# A nanobody against a Helicobacter DUF2018 protein

The binder covers a largely helical surface of a DUF2018 domain-containing protein from an unclassified Helicobacter. Leucine, isoleucine and methionine side chains lie among acidic ones, bordered by the N-terminal segment and an aspartate-rich loop. Every structure and binding effect described here is computed, not measured.

Target sequence: MDKIEQNELLDEIIMMLMAALSLAGVKDESMDKALEEYQNIVEEMDDDAIYDYKAVRDIILKLKNTKRELFK

Starting nanobody: EVQLQASGGGFVQPGGSLRLSCAASGATLNFSIVGWFRQAPGKEREFVSAIYNIGRVSHYYADSVKGRFTISRDNSKNTVYLQMNSLRAEDTATYYCAWRNYSRGNLGEVYWGQGTQVTVSS

Predicted complex (target, then binder):
Amino acid sequence: MDKIEQNELLDEIIMMLMAALSLAGVKDESMDKALEEYQNIVEEMDDDAIYDYKAVRDIILKLKNTKRELFK
Amino acid sequence: EVQLQASGGGFVQPGGSLRLSCAASGATLNFSIVGWFRQAPGKEREFVSAIYNIGRVSHYYADSVKGRFTISRDNSKNTVYLQMNSLRAEDTATYYCAWRNYSRGNLGEVYWGQGTQVTVSS
Repeated sequence: MDKIEQNELLDEIIMMLMAALSLAGVKDESMDKALEEYQNIVEEMDDDAIYDYKAVRDIILKLKNTKRELFK
Repeated sequence: EVQLQASGGGFVQPGGSLRLSCAASGATLNFSIVGWFRQAPGKEREFVSAIYNIGRVSHYYADSVKGRFTISRDNSKNTVYLQMNSLRAEDTATYYCAWRNYSRGNLGEVYWGQGTQVTVSS
């Protein structure tokens, strides 16, 4: 029951990503779709690309430019 | 509602291979964790493998299956697979998939599928 049922650190990280998306303008009702589209962009990254806070910021900005309907 | 369908079990000789599937409806693989667990009669359920579809995709395996089992996914079919090679008698169990889904109103809930039987015997 260990690897999938409880992961408090991952929960905190996910809440922080949701908060960042919300602050960037994602509408509350669009949050689930925004997370899906965020993940689509991550999975298109090159295998050797660095995934740091600047990559996350740039993905959110790309989402805002390409999926404007999800934003206020 | 989320529903999970695990399939692909069967009878196989030692050294053989099987591929299990876990297909989801009512939820997506995007931003989720999918795991495989197994339980033999009279034993506790044990972790087998998990795939984390959050951020950089990562894969985890119990020590007992490393090098023999491979977890993978197909987002277009909303399905996770467990390729089981070099099967042994001790791999005999009912295998369950579990799905941990993240959403606006439902952070981190776990959904369980029905089991699929794997029997490894000569």

Numbering is sequential along each chain and follows no antibody scheme. Each variant is built on the incumbent, the best design so far.

## CDR2 and CDR3 across the target's helices and loops

The Arg56 to Gly variant is predicted to associate with the target less readily than the starting design. In CDR2, Arg56 rests against target Met45 and Tyr51 and hydrogen-bonds to the backbone of target Asp46 and Ala49. The variant has no reliable pose, but removing the side chain probably releases this loop.

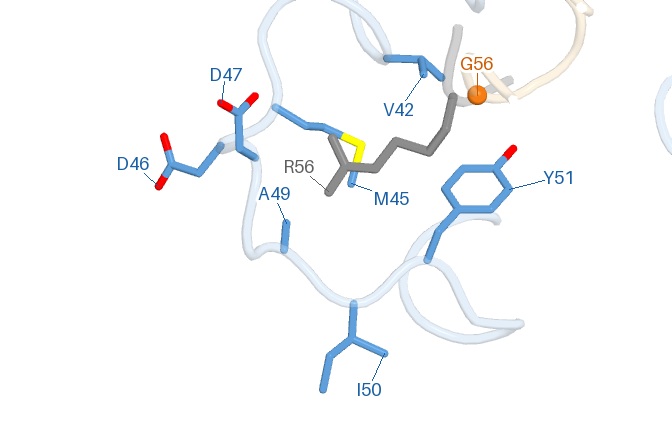
Arg56 to Gly, with the old side chain in gray, the new residue in orange and target residues, including Met45, Asp46, Ala49 and Tyr51, in blue. Throughout, dashed lines are the polar contacts of just the one model drawn; the text goes by what most predictions agree on, which may be fewer bonds.

If the binder acquires Tyr52 to Phe and Arg100 to Ser, the complex is expected to be less stable. Tyr52 in CDR2 touches target Leu10, while Arg100 in CDR3 holds target Ile4 and forms a salt bridge with target Asp11. Losing that charge pair is a plausible cost, but the substitutions come together and the new pose is uncertain.

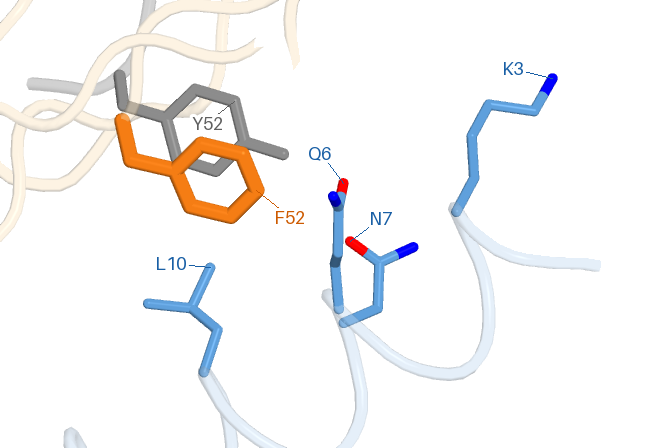
Tyr52 to Phe near target Lys3, Gln6, Asn7 and Leu10.

Substitution: Arg104 to Tyr. Predicted hold on the target: about the same. The CDR3 arginine engages target Asp28, Met31 and Asp32, whereas the tyrosine only grazes Asp32. The contacts do not explain why this costs so little, and the starting design stays.

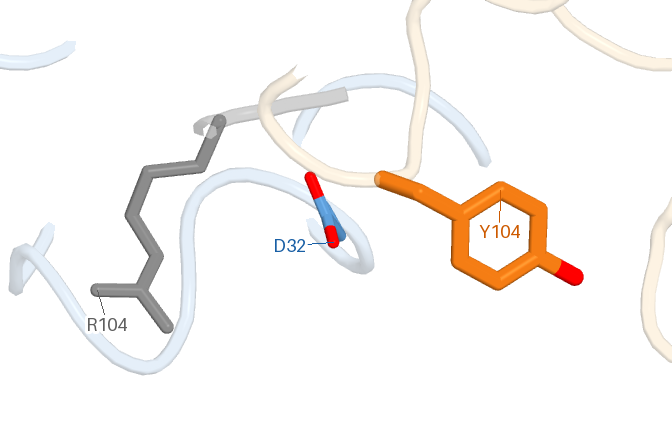
Arg104 to Tyr beside target Asp32, with the old binder superimposed on the new pose.

A variant combining Tyr52 to Phe and Ile54 to Arg is predicted to associate less readily than the incumbent. Ile54 in CDR2 lies on target Leu10 and Ile14, a nonpolar patch likely to disfavor a charge. No dependable pose emerges, and neither substitution is isolated.

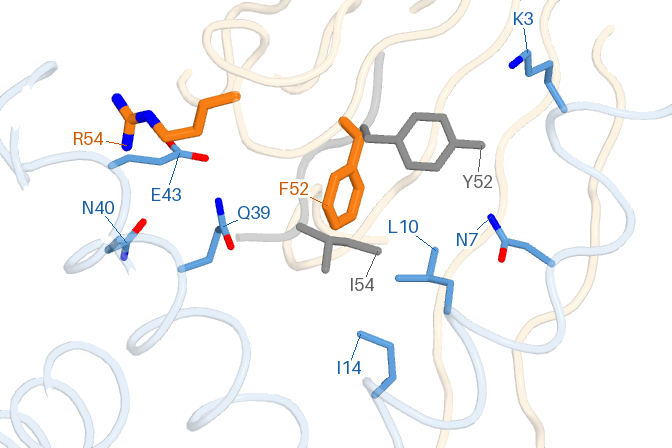
Ile54 to Arg and Tyr52 to Phe, overlaid on the earlier design's pose, near target Leu10, Ile14, Gln39 and Glu43.

With Tyr52 to Gln, the modelled complex is more stable. Glutamine gives up the contact with target Leu10 and finds no lasting partner, but neighboring binder Asn53 gains a backbone hydrogen bond to target Gln39. The slimmer side chain may let CDR2 settle differently. This variant becomes the incumbent.

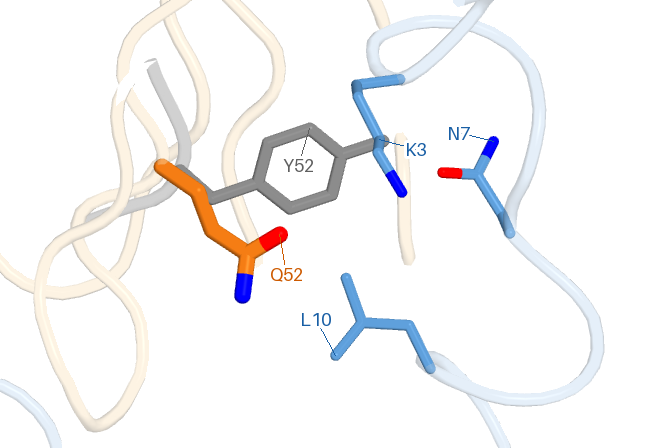
Tyr52 to Gln near target Lys3, Asn7 and Leu10.

## The target's N-terminal segment and central helices

Substitution: Gly35 to Ala. Predicted hold: looser. Gly35, at the end of CDR1, just brushes target Ile4, and alanine makes no persistent contact. The interface offers little explanation, though the added methyl could disturb the binder's own packing.

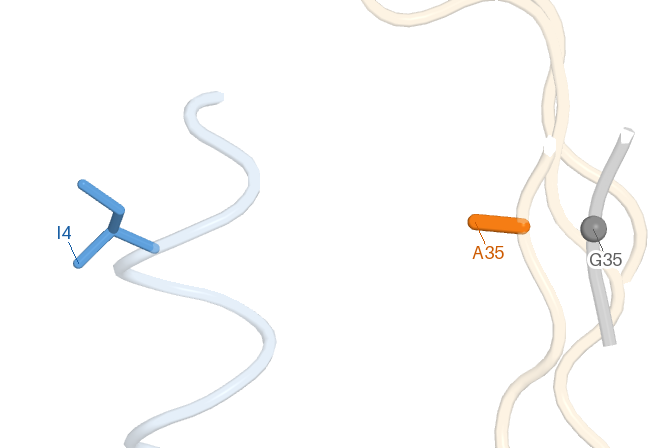
Gly35 to Ala beside target Ile4.

The variant with Val57 to Thr and Arg104 to Tyr is predicted to associate about as readily as the incumbent. In CDR2, threonine loses valine's contact with target Glu43. Tyr104 lies against target Met18, Asp28 and Met31 and hydrogen-bonds to Asp28, while binder Asn30 trades packing against target Glu36 for a bond to its backbone. Gains and losses may cancel, and neither substitution is adopted here.

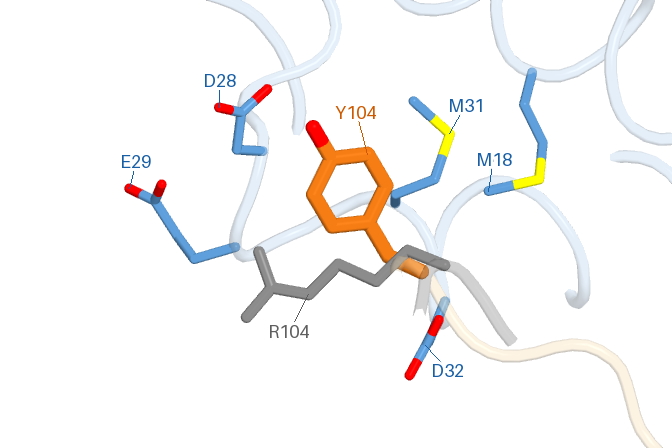
Arg104 to Tyr among target Met18, Asp28, Met31 and Asp32.

Assuming the binder takes on Leu29 to Ser and Leu107 to Phe, the complex is expected to be more stable. In CDR3, Leu107 reaches only target Met15, whereas phenylalanine spreads over target Asp11, Ile14, Met15 and Met18. Ser29 in CDR1 skims target Glu36, where leucine had no steady partner.

Elsewhere, binder Phe37 meets target Asp2, and binder Asn53 exchanges its backbone bond to target Gln39 for packing there and a hydrogen bond to target Glu43. Binder Arg73 loses its salt bridge to that glutamate. The ring's wider nonpolar coverage is a plausible benefit, although its share is not isolated. Both substitutions carry forward.

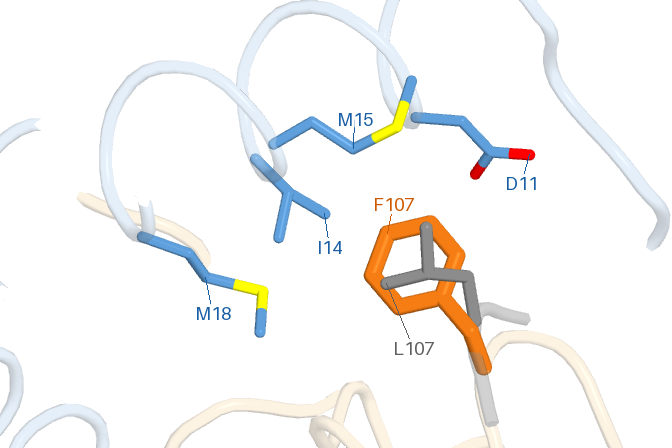
Leu107 to Phe with target Asp11, Ile14, Met15 and Met18.

Substitution: Phe31 to Leu. Predicted hold: neither tighter nor looser. This CDR1 position keeps target Ile14, Leu35 and Gln39 but no longer reaches target Leu17, and binder Asn53 slips off Gln39. A branched aliphatic side chain seems adequate here, but Phe31 stays.

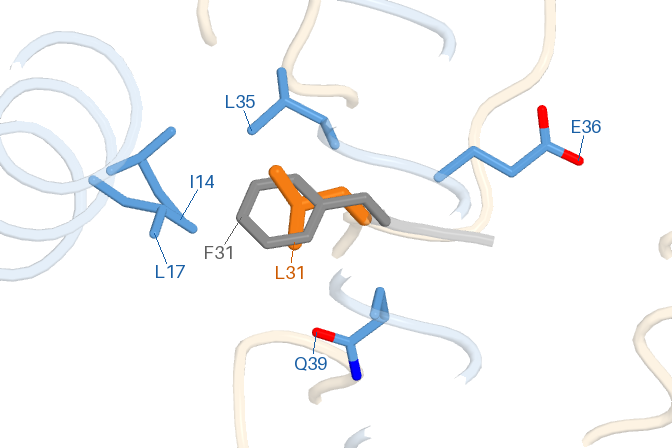
Phe31 to Leu with target Ile14, Leu17, Leu35 and Gln39.

The Tyr102 to Asp variant is predicted to associate far less readily. In CDR3, Tyr102 hydrogen-bonds to target Asp11 and covers target Ile14. The variant cannot be placed with confidence, but aspartate would remove the ring and probably put like charges side by side.

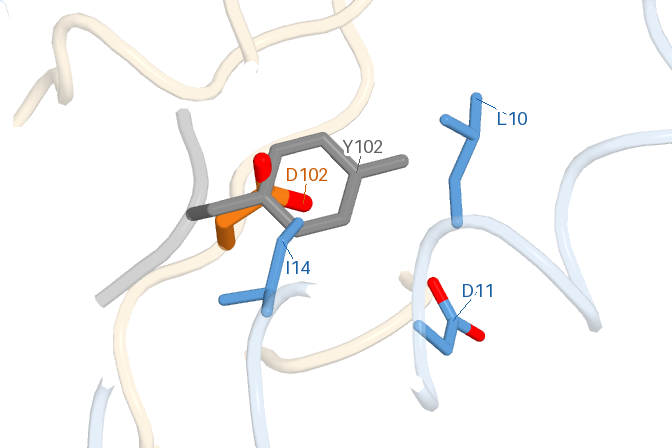
Tyr102 to Asp near target Leu10, Asp11 and Ile14.

## The acidic edges of the helical face

If Val57 changes to Ala, the computed complex is far less stable. Valine leans on target Glu43, and the alanine variant has no trustworthy pose. Threonine lost that contact without an overall penalty, albeit alongside another substitution, so a beta-branched shape supporting CDR2 may matter more than the contact itself.

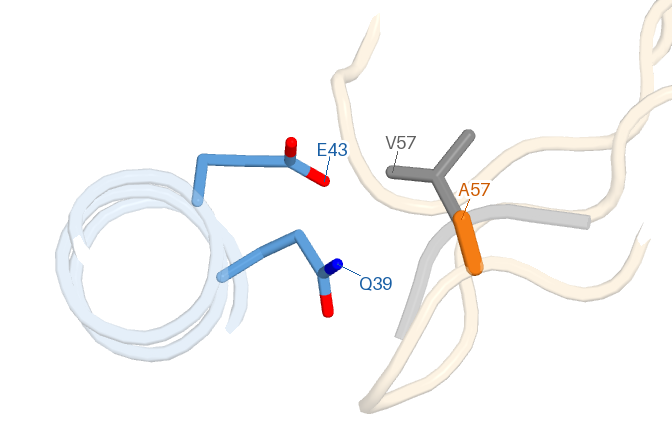
Val57 to Ala near target Gln39 and Glu43.

Substitution: Arg104 to Tyr, on the current incumbent. Predicted hold: tighter. Tyrosine hydrogen-bonds to target Asp28, where arginine bonded to that residue's backbone. It retains its own backbone bond to target Asp32 and gives up target Met31. Since both earlier variants with this tyrosine were neutral, the benefit seems to depend on context, perhaps on nearby binder Phe107. Tyr104 joins the incumbent.

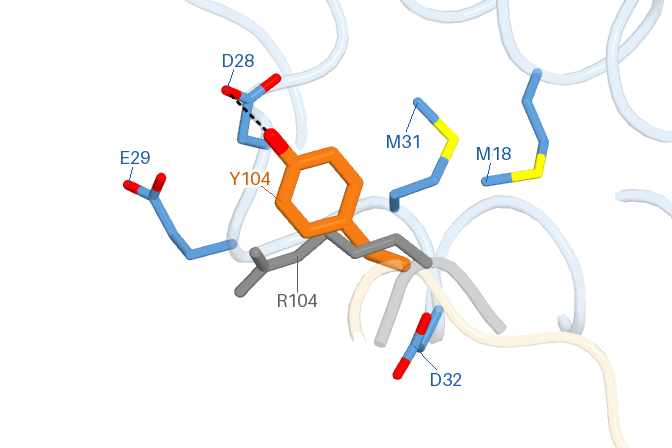
Arg104 to Tyr with target Met18, Asp28, Glu29, Met31 and Asp32.

## CDR1 and its neighboring loops

The variant with Asn30 to Gly and Gln52 to Tyr is predicted to associate less readily. Asn30 in CDR1 sits against target Glu36 and Gln39 and hydrogen-bonds to target Asn40; glycine loses the bond and most of the packing. Tyr52 regains target Leu10 and binder Phe31 picks up target Tyr38, but binder Asn53 and Tyr60 lose their packing against target Gln39 and Lys3, respectively. Either substitution could be responsible.

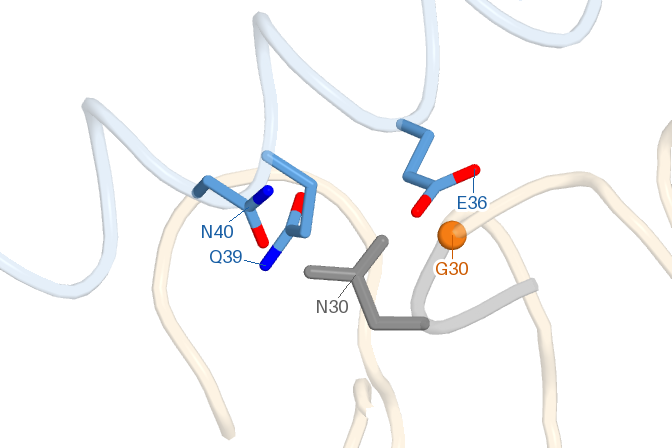
Asn30 to Gly near target Glu36, Gln39 and Asn40.

Given Phe31 to Met, the modelled complex is less stable. Methionine keeps target Leu17 and Leu35 and adds target Tyr38, but leaves target Ile14 and Gln39. Phenylalanine and leucine both touch that last pair, which suggests that placement matters as well as hydrophobicity. Binder Asn53 also comes off Gln39, as it did harmlessly with leucine.

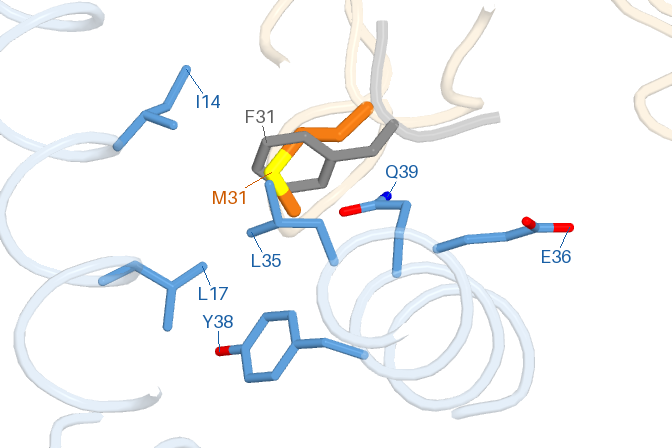
Phe31 to Met with target Ile14, Leu17, Leu35, Tyr38 and Gln39.

Substitutions: Phe31 to Ser and Ser103 to Leu. Predicted hold: much looser. Serine is probably too small and polar for the patch under Phe31. Leucine could also crowd CDR3, where Ser103 lightly touches target Met18 and Asp32. The pose is unresolved, and the two effects cannot be separated.

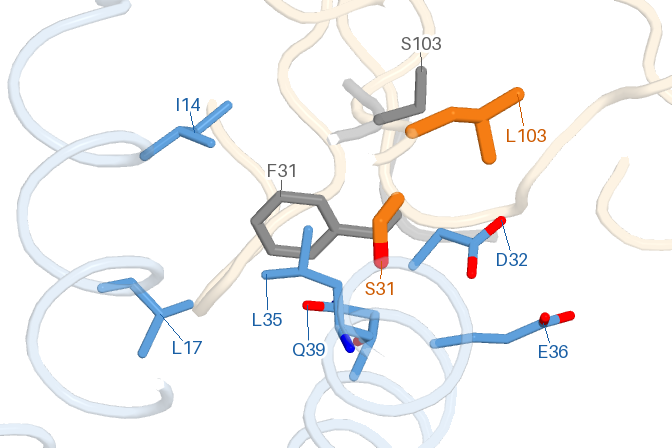
Phe31 to Ser and Ser103 to Leu near target Ile14, Leu17, Asp32 and Leu35.

The variant with Asn30 to Val and Arg56 to His is predicted to associate far less readily. Valine preserves packing against target Glu36 and Gln39 but loses the bond to target Asn40. Histidine retains target Tyr51 while losing target Met45 and the loop backbone bonds. Binder Asn53 leaves Gln39, and a new salt bridge from binder Arg45 to target Glu5 does not compensate. Lost hydrogen bonds at either substituted position may contribute.

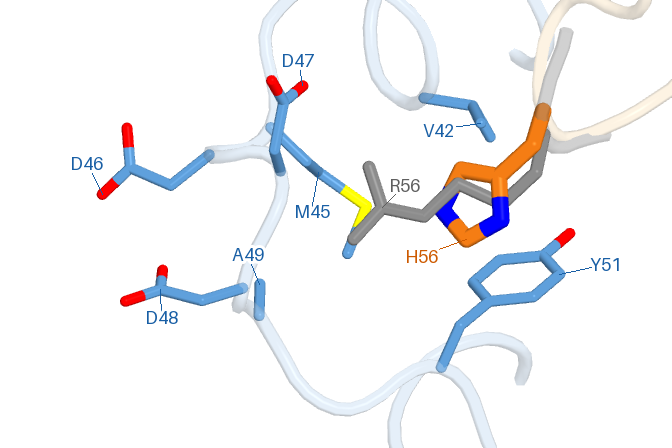
Arg56 to His near target Met45, Asp46, Ala49 and Tyr51.

## The whole interface

The best design carries Leu29 to Ser, Tyr52 to Gln, Arg104 to Tyr and Leu107 to Phe. Its predicted binding is far better than that of the starting design, with moderate confidence in the modelled interface.

Final nanobody: EVQLQASGGGFVQPGGSLRLSCAASGATSNFSIVGWFRQAPGKEREFVSAIQNIGRVSHYYADSVKGRFTISRDNSKNTVYLQMNSLRAEDTATYYCAWRNYSYGNFGEVYWGQGTQVTVSS

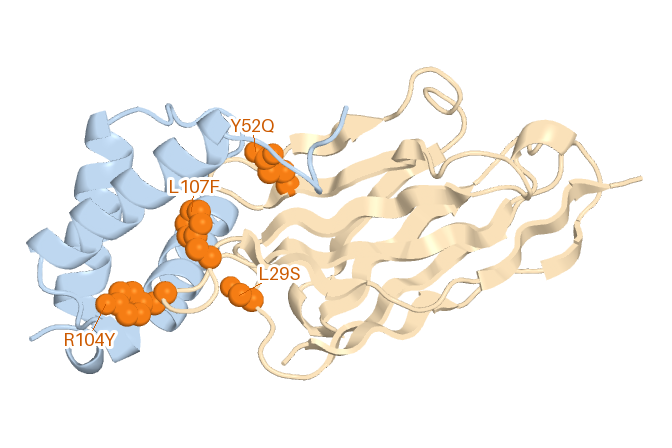
The final complex, with the target in pale blue, the binder in pale orange and side chains that differ from the start as orange spheres.

The predictions favor a binder that covers the nonpolar center around target Ile14 with substantial hydrophobic side chains: Phe or Leu at binder position 31, Ile at 54, Tyr at 102 and Phe at 107, the last introduced only together with Ser29. Around that center they favor hydrogen-bond donors, with binder Arg56 reaching the target's loop backbone, Arg100 and Tyr102 meeting target Asp11, Asn30 meeting target Asn40 and, in this background, Tyr104 meeting target Asp28. Within CDR2 they prefer Gln to Tyr at 52, and apparently a beta-branched residue at 57.

They disfavor Asp at binder position 102, Gly at 56, Met at 31 and Ala at 35 or 57. Paired substitutions also caution, less conclusively, against a charge at 54 or a small polar residue at 31 or 100.